The starting design is a helical minibinder of 75 residues, set against an anti-sigma factor antagonist from Candidatus Omnitrophota.

Target: MHVAITEHSGVTVINIKGDIDINNSPEMKKFFDQVVREKRDKVLINLELVDYVDSSGLATLVEIYKKLRVYGGKLKLAKLSLKVKGLFEITKLNKLFDIVETESELYNFS

Starting binder: NEDEEDEEEDLKIIAELIDLFIRLLRLVKKNGGEGEEELEKVIDKMIKVILAENVPEGFEEFLEELVELIESLEQ

Backbone model:
């Protein structure tokens, strides 16, 4: 798993490549906690290159969502693969997260 | 670090809840959607539990409810 943090138009972009599971969710959490410590107000997690997420990965995503809410930060999840999108739909976590696909949706947090 | 250990424990609890919930959702789908109305009520409770800053009162009873529903659908 590889994580890269970039910035685009005032939005903090967390780019993840590879599968997310119990073995690497703690590493991903360290990057999420860095973003929260910096009090970033607009966070986009790019999941385009993620083909698999297990329950530990989902819980870690819920955690950053909750931590951002403490100070009014906003979270989007972007470009879910069909398999990962199906997992969010099955779990109904798509009701919780702002999931976006198109370029016009990615960086518009208003 | 005591705060980091508490967060790690909370993450494990949330992950276990999500695992149980995934299992329940797949069973309801396999059974042709029988129990879907009860499932929707459980979904709302699950979302409220995972969004809560503290483990809510009645959480263990909620877990027991999930396990019982899973067992009933597995038969």
């Amino acid at each position: 798993m590889h994580v890269a943090i970039t910035e685009h138009s005032g939005v903090t972009v967390i780019n993840i490549k590879g599968d997310i599971d119990i073995n690497n969710s703690p590493e991903m959490k360290k990057f999420f906690d860095q973003v929260v410590r910096e009090k970033r107000d607009k966070v986009l997690i790019n999941l385009e290159l993620v083909d698999y997420v297990d329950s530990s990965g989902l819980a870690t995503l819920v955690e950053i969502y909750k931590k951002l809410r403490v100070y009014g930060g906003k979270l989007k999840l972007a470009k879910l693969s069909l398999k990962v999108k199906g997992l969010f739909e099955i779990t109904k976590l798509n009701k919780l997260f702002d999931i976006v696909e198109t370029e016009s949706e990615l960086y518009n947090f208003s | 670090n005591e705060d980091e250990e508490d967060e790690e424990e909370d993450l494990k609890i949330i992950a276990e809840l999500i695992d149980l919930f995934i299992r329940l959702l797949r069973l309801v789908k396999k059974n042709g959607g029988e129990g879907e109305e009860e499932l929707e009520k459980v979904i709302d409770k699950m979302i409220k539990v995972i969004l809560a800053e503290n483990v809510p009162e009645g959480f263990e009873e909620f877990l027991e409810e999930l396990v019982e529903l899973i067992e009933s659908l597995e038969q």

Two binder helices make most of the contact. On the first, Glu7 forms salt bridges with the target's Lys29 and Lys67, while Leu11, Ile14 and Ile18 converge on its Ala59. Further along, Phe21, Ile22 and Leu25 meet target Thr91, Leu87 and Ile90, respectively. On the second helix, Ile43 rests on target Lys92, Ile50 on Val62, and Leu51 on Tyr65 and Leu96.

Every structure and outcome here is computed, with a model's score standing in for laboratory measurement. Each design mutates the best binder so far, the incumbent, and is compared with it.

What does I14Y, in the first helix, do?

Prediction: The design ranks worse. The binder's Ile14 lies against target Ala59, but with tyrosine the model cannot place the binder reliably. A long aromatic side chain may simply not fit over this spot.

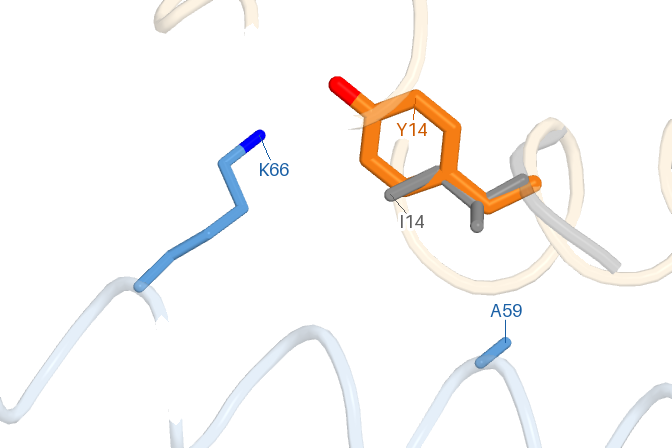
I14Y near target Ala59 and Lys66, with the old side chain in gray, the new one in orange and target residues in blue. Each close-up shows one of several predicted models, with close polar atoms joined by dashes; the text goes by what most predictions agree on, which may be fewer bonds.

How do I18W, I50Y and L51T fare together?

Prediction: Predicted affinity falls, and the binder's placement is uncertain. Ile18 normally covers target Ser55, Leu58 and Ala59, while Ile50 and Leu51 cover Val62, Tyr65 and Leu96. Two of these side chains grow and the third becomes smaller and polar, so crowding and lost packing are both plausible.

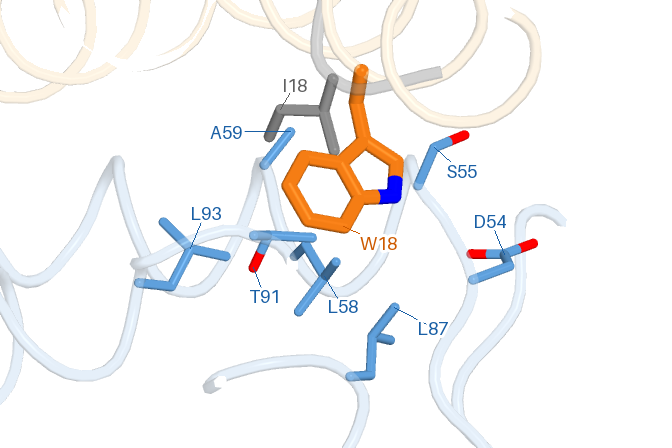
I18W among target residues including Ser55, Leu58, Ala59 and Thr91.

What about L51I alone?

Prediction: The ranking hardly moves, and the incumbent stays. Isoleucine keeps the contact with target Leu96 but gives up Tyr65, while the binder's Glu7 adds packing against target Lys67. A hydrophobic residue of the same size seems to be tolerated here.

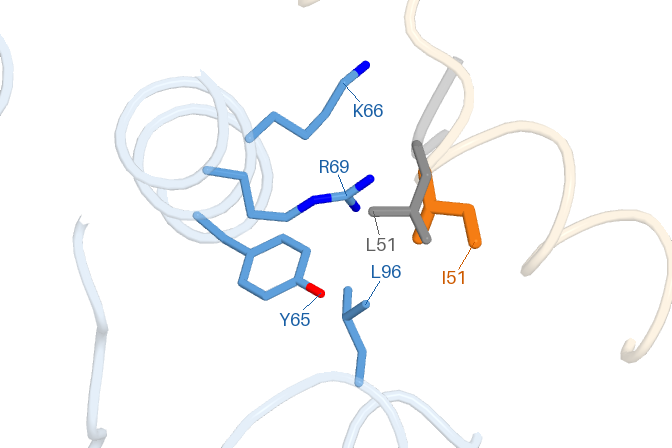
L51I beside target Tyr65, Lys66, Arg69 and Leu96.

What happens with M46Y, in the second helix?

Prediction: Predicted affinity rises sharply, and this design becomes the incumbent. Met46 only grazes target Thr91, whereas tyrosine packs against it and hydrogen bonds to its backbone. A rigid ring tipped with a hydroxyl can offer both surface and a polar partner, which probably explains the gain. The binder's Ala15 and Phe21 also pick up contacts with target Ser55 and Lys92, respectively.

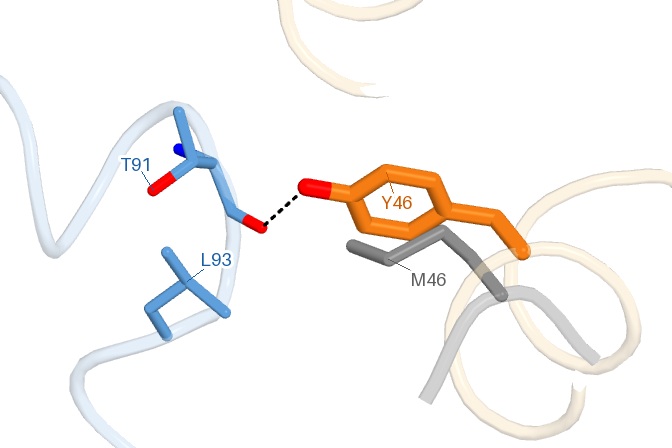
M46Y next to target Thr91 and Leu93.

How does F21Q compare?

Prediction: It comes out about level and is not kept. The binder's Phe21 packs against target Thr91 and Lys92, while glutamine only brushes Ile90 and Thr91. Binder Ile22 and Arg26 gain contact with target Ile90, and Ile50 loses Val62. These shifts may cancel out, and the ring appears dispensable.

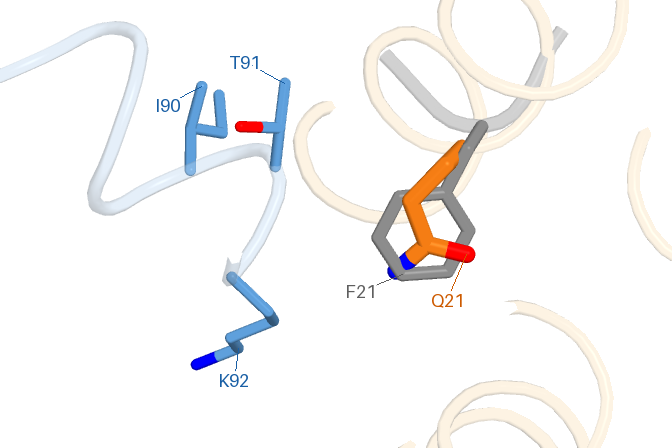
F21Q alongside target Ile90, Thr91 and Lys92.

What is the effect of L25T?

Prediction: This design is far superior by the score and takes over as incumbent. Leucine offers target Ile90 only packing. Threonine keeps that contact and adds a hydrogen bond to the Ile90 backbone, while the binder's Leu51 gains contact with target Lys66. As with Tyr46, the likely benefit is a hydroxyl finding a main-chain partner on this stretch of the target.

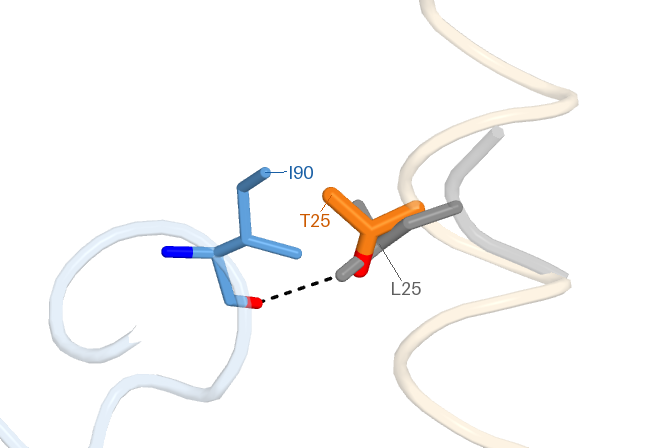
L25T against target Ile90.

Where do R26K, I47K and L51F leave the binder?

Prediction: It ranks worse. Lys26 loses arginine's light touch on target Ile90. Lys47 packs against target Lys92 but brings a positive charge close to Lys95, and Phe51 holds Leu96 while letting go of Tyr65 and Lys66. The binder's Thr25 also loses its hydrogen bond, and Ile43 its contact with target Lys92. Repulsion and lost contacts could both contribute.

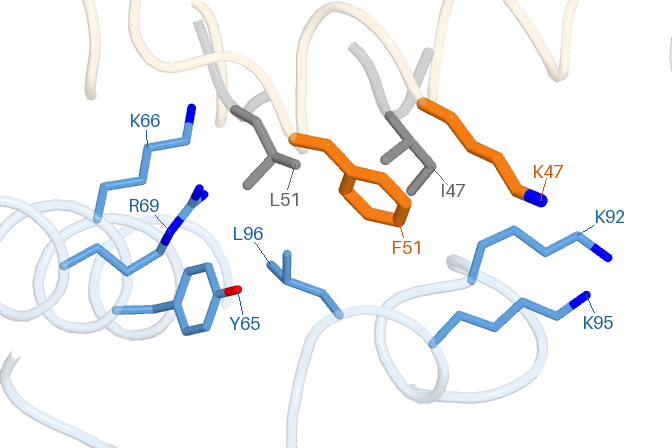
L51F and I47K near target Tyr65, Lys66, Lys92, Lys95 and Leu96.

What comes of combining E7G, D19I and T25L?

Prediction: Predicted affinity falls steeply. Glycine gives up Glu7's salt bridges to target Lys29 and Lys67. Ile19 touches target Ser55 but cannot hydrogen bond to it as aspartate does, and Leu25 still packs against Ile90 without bonding to its backbone. Undoing the earlier L25T gain probably accounts for part of the drop, though all three mutations remove polar interactions.

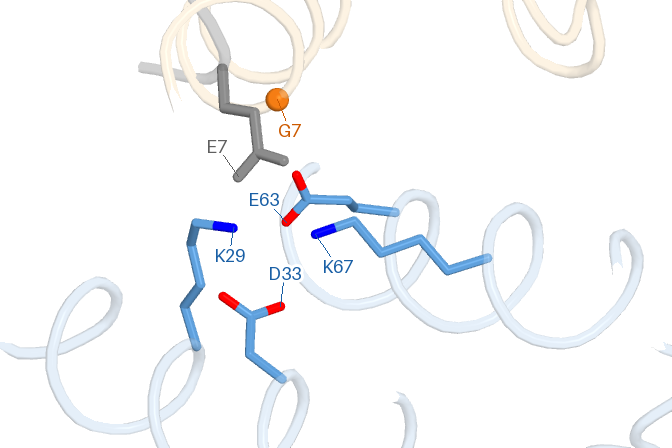
E7G facing target Lys29, Asp33, Glu63 and Lys67.

How does the first helix respond to L11V, I18Y and F21Y?

Prediction: The design is far inferior by the score, and no dependable pose emerges. In the incumbent, Leu11 spans target Lys29, Ala59 and Glu63, Ile18 sits beside Leu58, and Phe21 lies on Thr91 and Lys92. Valine has less reach and both tyrosines add bulk, so the helix may no longer lie flush. No single mutation can be blamed.

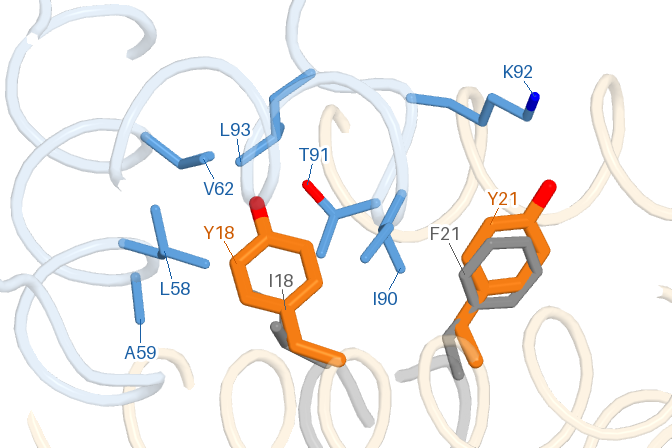
I18Y and F21Y among target Leu58, Ala59, Val62, Thr91 and Lys92.

What if F21Q is joined by I22A and I43V?

Prediction: The design ranks better and is the new incumbent. Gln21 keeps target Lys92, Ala22 keeps Ile90 and Thr91 but leaves Leu87, and Val43 touches Lys95 as well as Lys92. The binder's Ile18 now reaches target Thr91 and Leu93, and Ile14 reaches Val62. Tyr46 packs less against target Thr91 but retains its hydrogen bond.

Three smaller side chains may let the helices settle closer. F21Q alone was neutral in an earlier background, so the credit goes to the set.

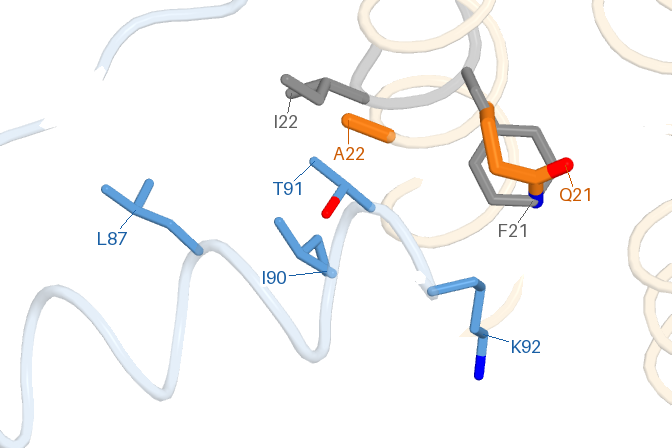
I22A and F21Q beside target Leu87, Ile90, Thr91 and Lys92.

How do E7Y, Q21N and I50Y turn out?

Prediction: Predicted affinity drops a long way, and the model cannot settle on a pose. Tyrosine lacks the charge that pairs Glu7 with the target's lysines, asparagine is shorter than the glutamine touching target Lys92, and Tyr50 puts a ring where isoleucine meets target Val62. Both designs containing I50Y have lost their pose, but each carries other mutations.

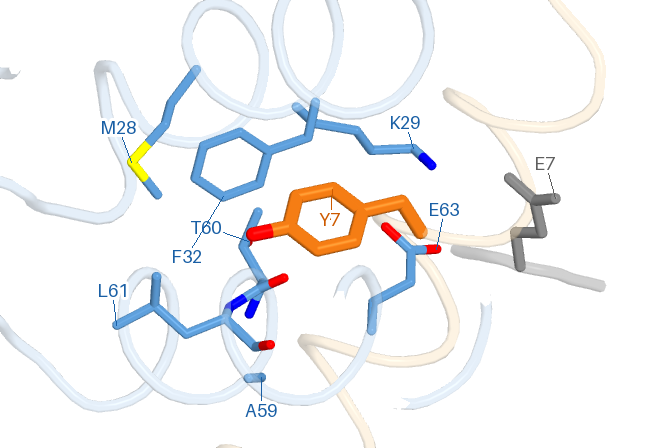
E7Y, with the variant laid onto the earlier design's pose, near target Lys29, Phe32, Ala59 and Glu63.

What do E40D in the second helix and P56A and F62L in the third do?

Prediction: The result is superior by the score, and all three are carried forward. None of these binder positions holds a steady contact with the target before or after, so contacts do not explain the gain. Replacing a helical proline with alanine could steady the fold, but that is conjecture.

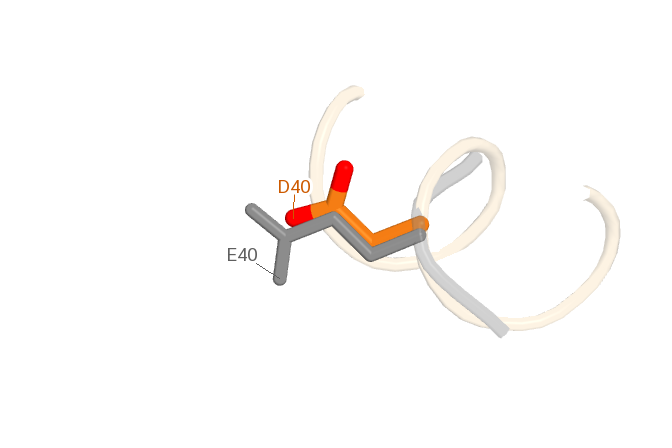
E40D, with no target residue close enough to be drawn.

What follows from I18L, A22S and L51N?

Prediction: The design ranks far worse, with no trustworthy placement on the target. Leucine changes the branching of Ile18, which by now touches target Ser55, Leu58, Ala59, Thr91 and Leu93. Serine adds polarity beside target Ile90, and asparagine replaces the leucine lying on Tyr65, Lys66 and Leu96. Disrupted hydrophobic packing is a reasonable guess, though the three effects cannot be separated.

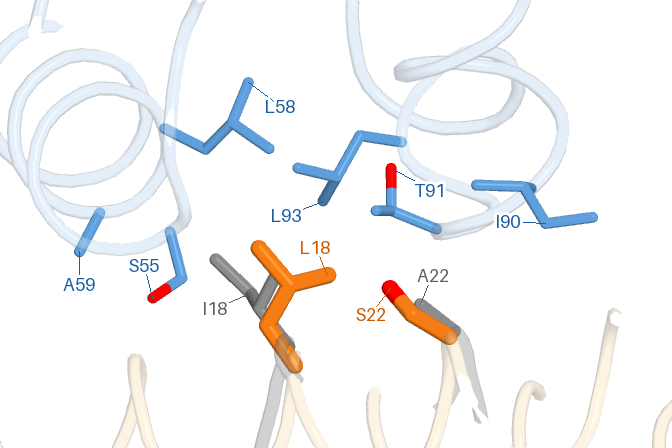
I18L and A22S, with the variant laid onto the earlier design's pose, near target Leu58, Ala59, Ile90 and Thr91.

What do N1S, D10N and K30A bring?

Prediction: Predicted affinity is essentially unchanged, so the incumbent stands. These binder positions have no lasting target contact in either form. The binder's Thr25 loses its packing against target Lys92, at no evident cost.

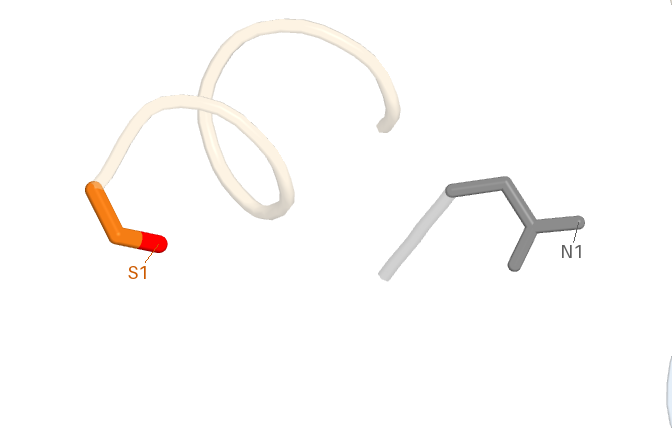
N1S, with the old binder laid onto the new pose and no target residue near enough to draw.

And V42I, in the second helix?

Prediction: It is on a par with the incumbent and is set aside. Neither valine nor isoleucine engages the target, so the extra carbon presumably has little to act on.

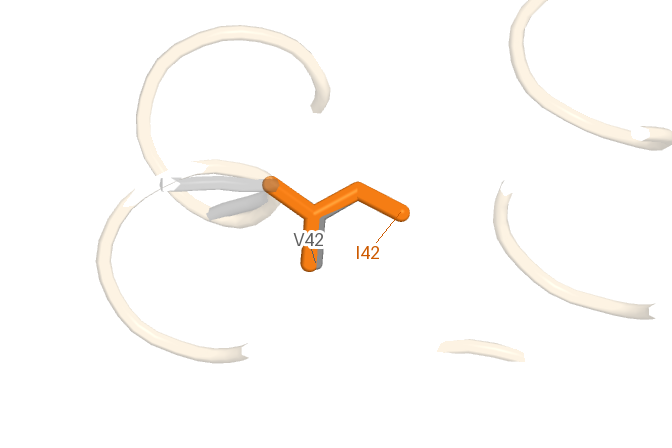
V42I, with no target residue within drawing range.

How do the charge changes D6K, K30A and E68S play out?

Prediction: The design ranks about the same and is not adopted. One binder charge is reversed and two are removed, all at positions without steady target contact. Charge seems to matter little at these sites.

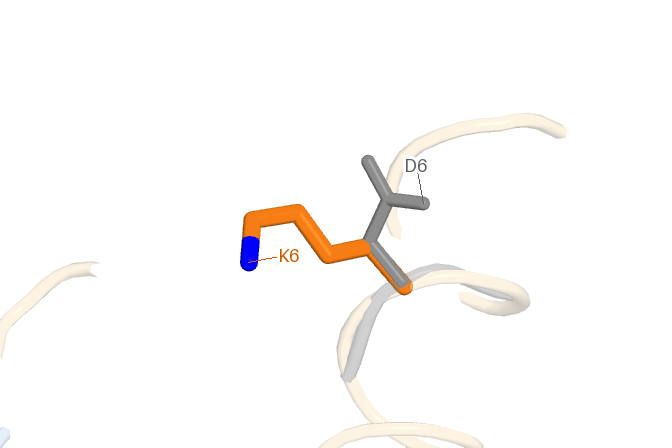
D6K, with no target residue near enough to show.

What does R26S do?

Prediction: The score holds roughly steady, leaving the incumbent in place. The binder's Arg26 packs against target Ile90, which serine barely reaches. That contact apparently contributes little.

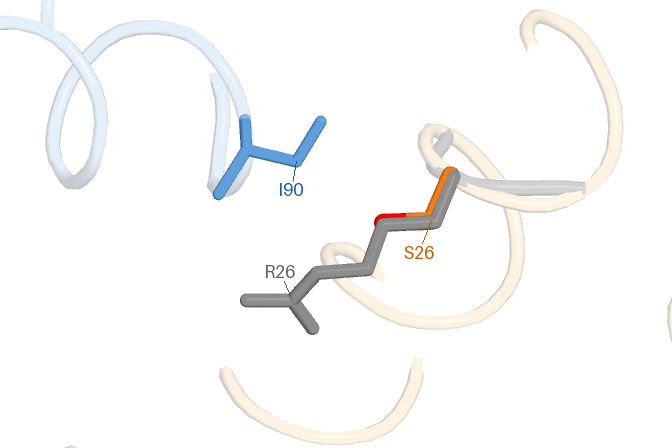
R26S next to target Ile90.

The best design overall carries M46Y, L25T, F21Q, I22A, I43V, E40D, P56A and F62L. It ranks far better than the start, and its interface is predicted with confidence.

Final binder: NEDEEDEEEDLKIIAELIDLQARLTRLVKKNGGEGEEELDKVVDKYIKVILAENVAEGFEELLEELVELIESLEQ

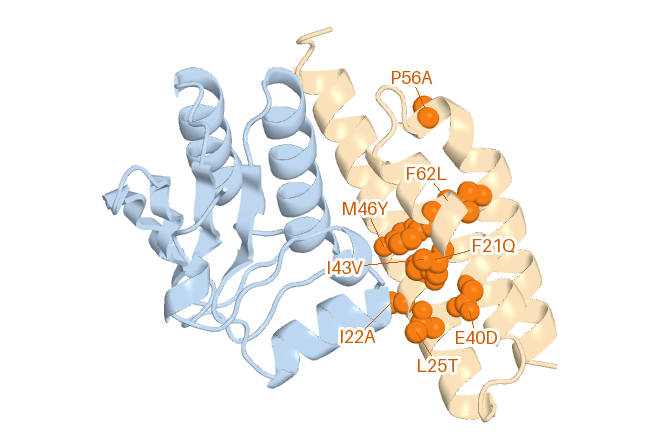
The whole final complex, with the target in pale blue, the binder in pale orange and side chains that differ from the start as orange spheres.

What the predictions favor most clearly is a pair of hydroxyl-bearing binder residues, Thr25 and Tyr46, hydrogen bonded to the backbone of target Ile90 and Thr91. Each brings a large gain as a single mutation. Nearby, the smaller Gln21, Ala22 and Val43 are favored as a group.

The rest of the modelled interface relies largely on medium-sized aliphatic side chains: binder Leu11, Ile14 and Ile18 around target Ala59, Ile50 on Val62, and leucine or isoleucine at binder position 51 on Leu96. Binder Glu7, paired with target Lys29 and Lys67, and Asp19, bonded to Ser55, look worth keeping, although neither is tested alone.

The predictions argue against tyrosine at binder position 14. More tentatively, since these mutations come in groups, they disfavor aromatics at 18 and 50, polar residues at 51, and a lysine at 47 facing target Lys95. Most mutations away from the interface change little, though the favored trio of Asp40, Ala56 and Leu62 shows that such binder positions can still count.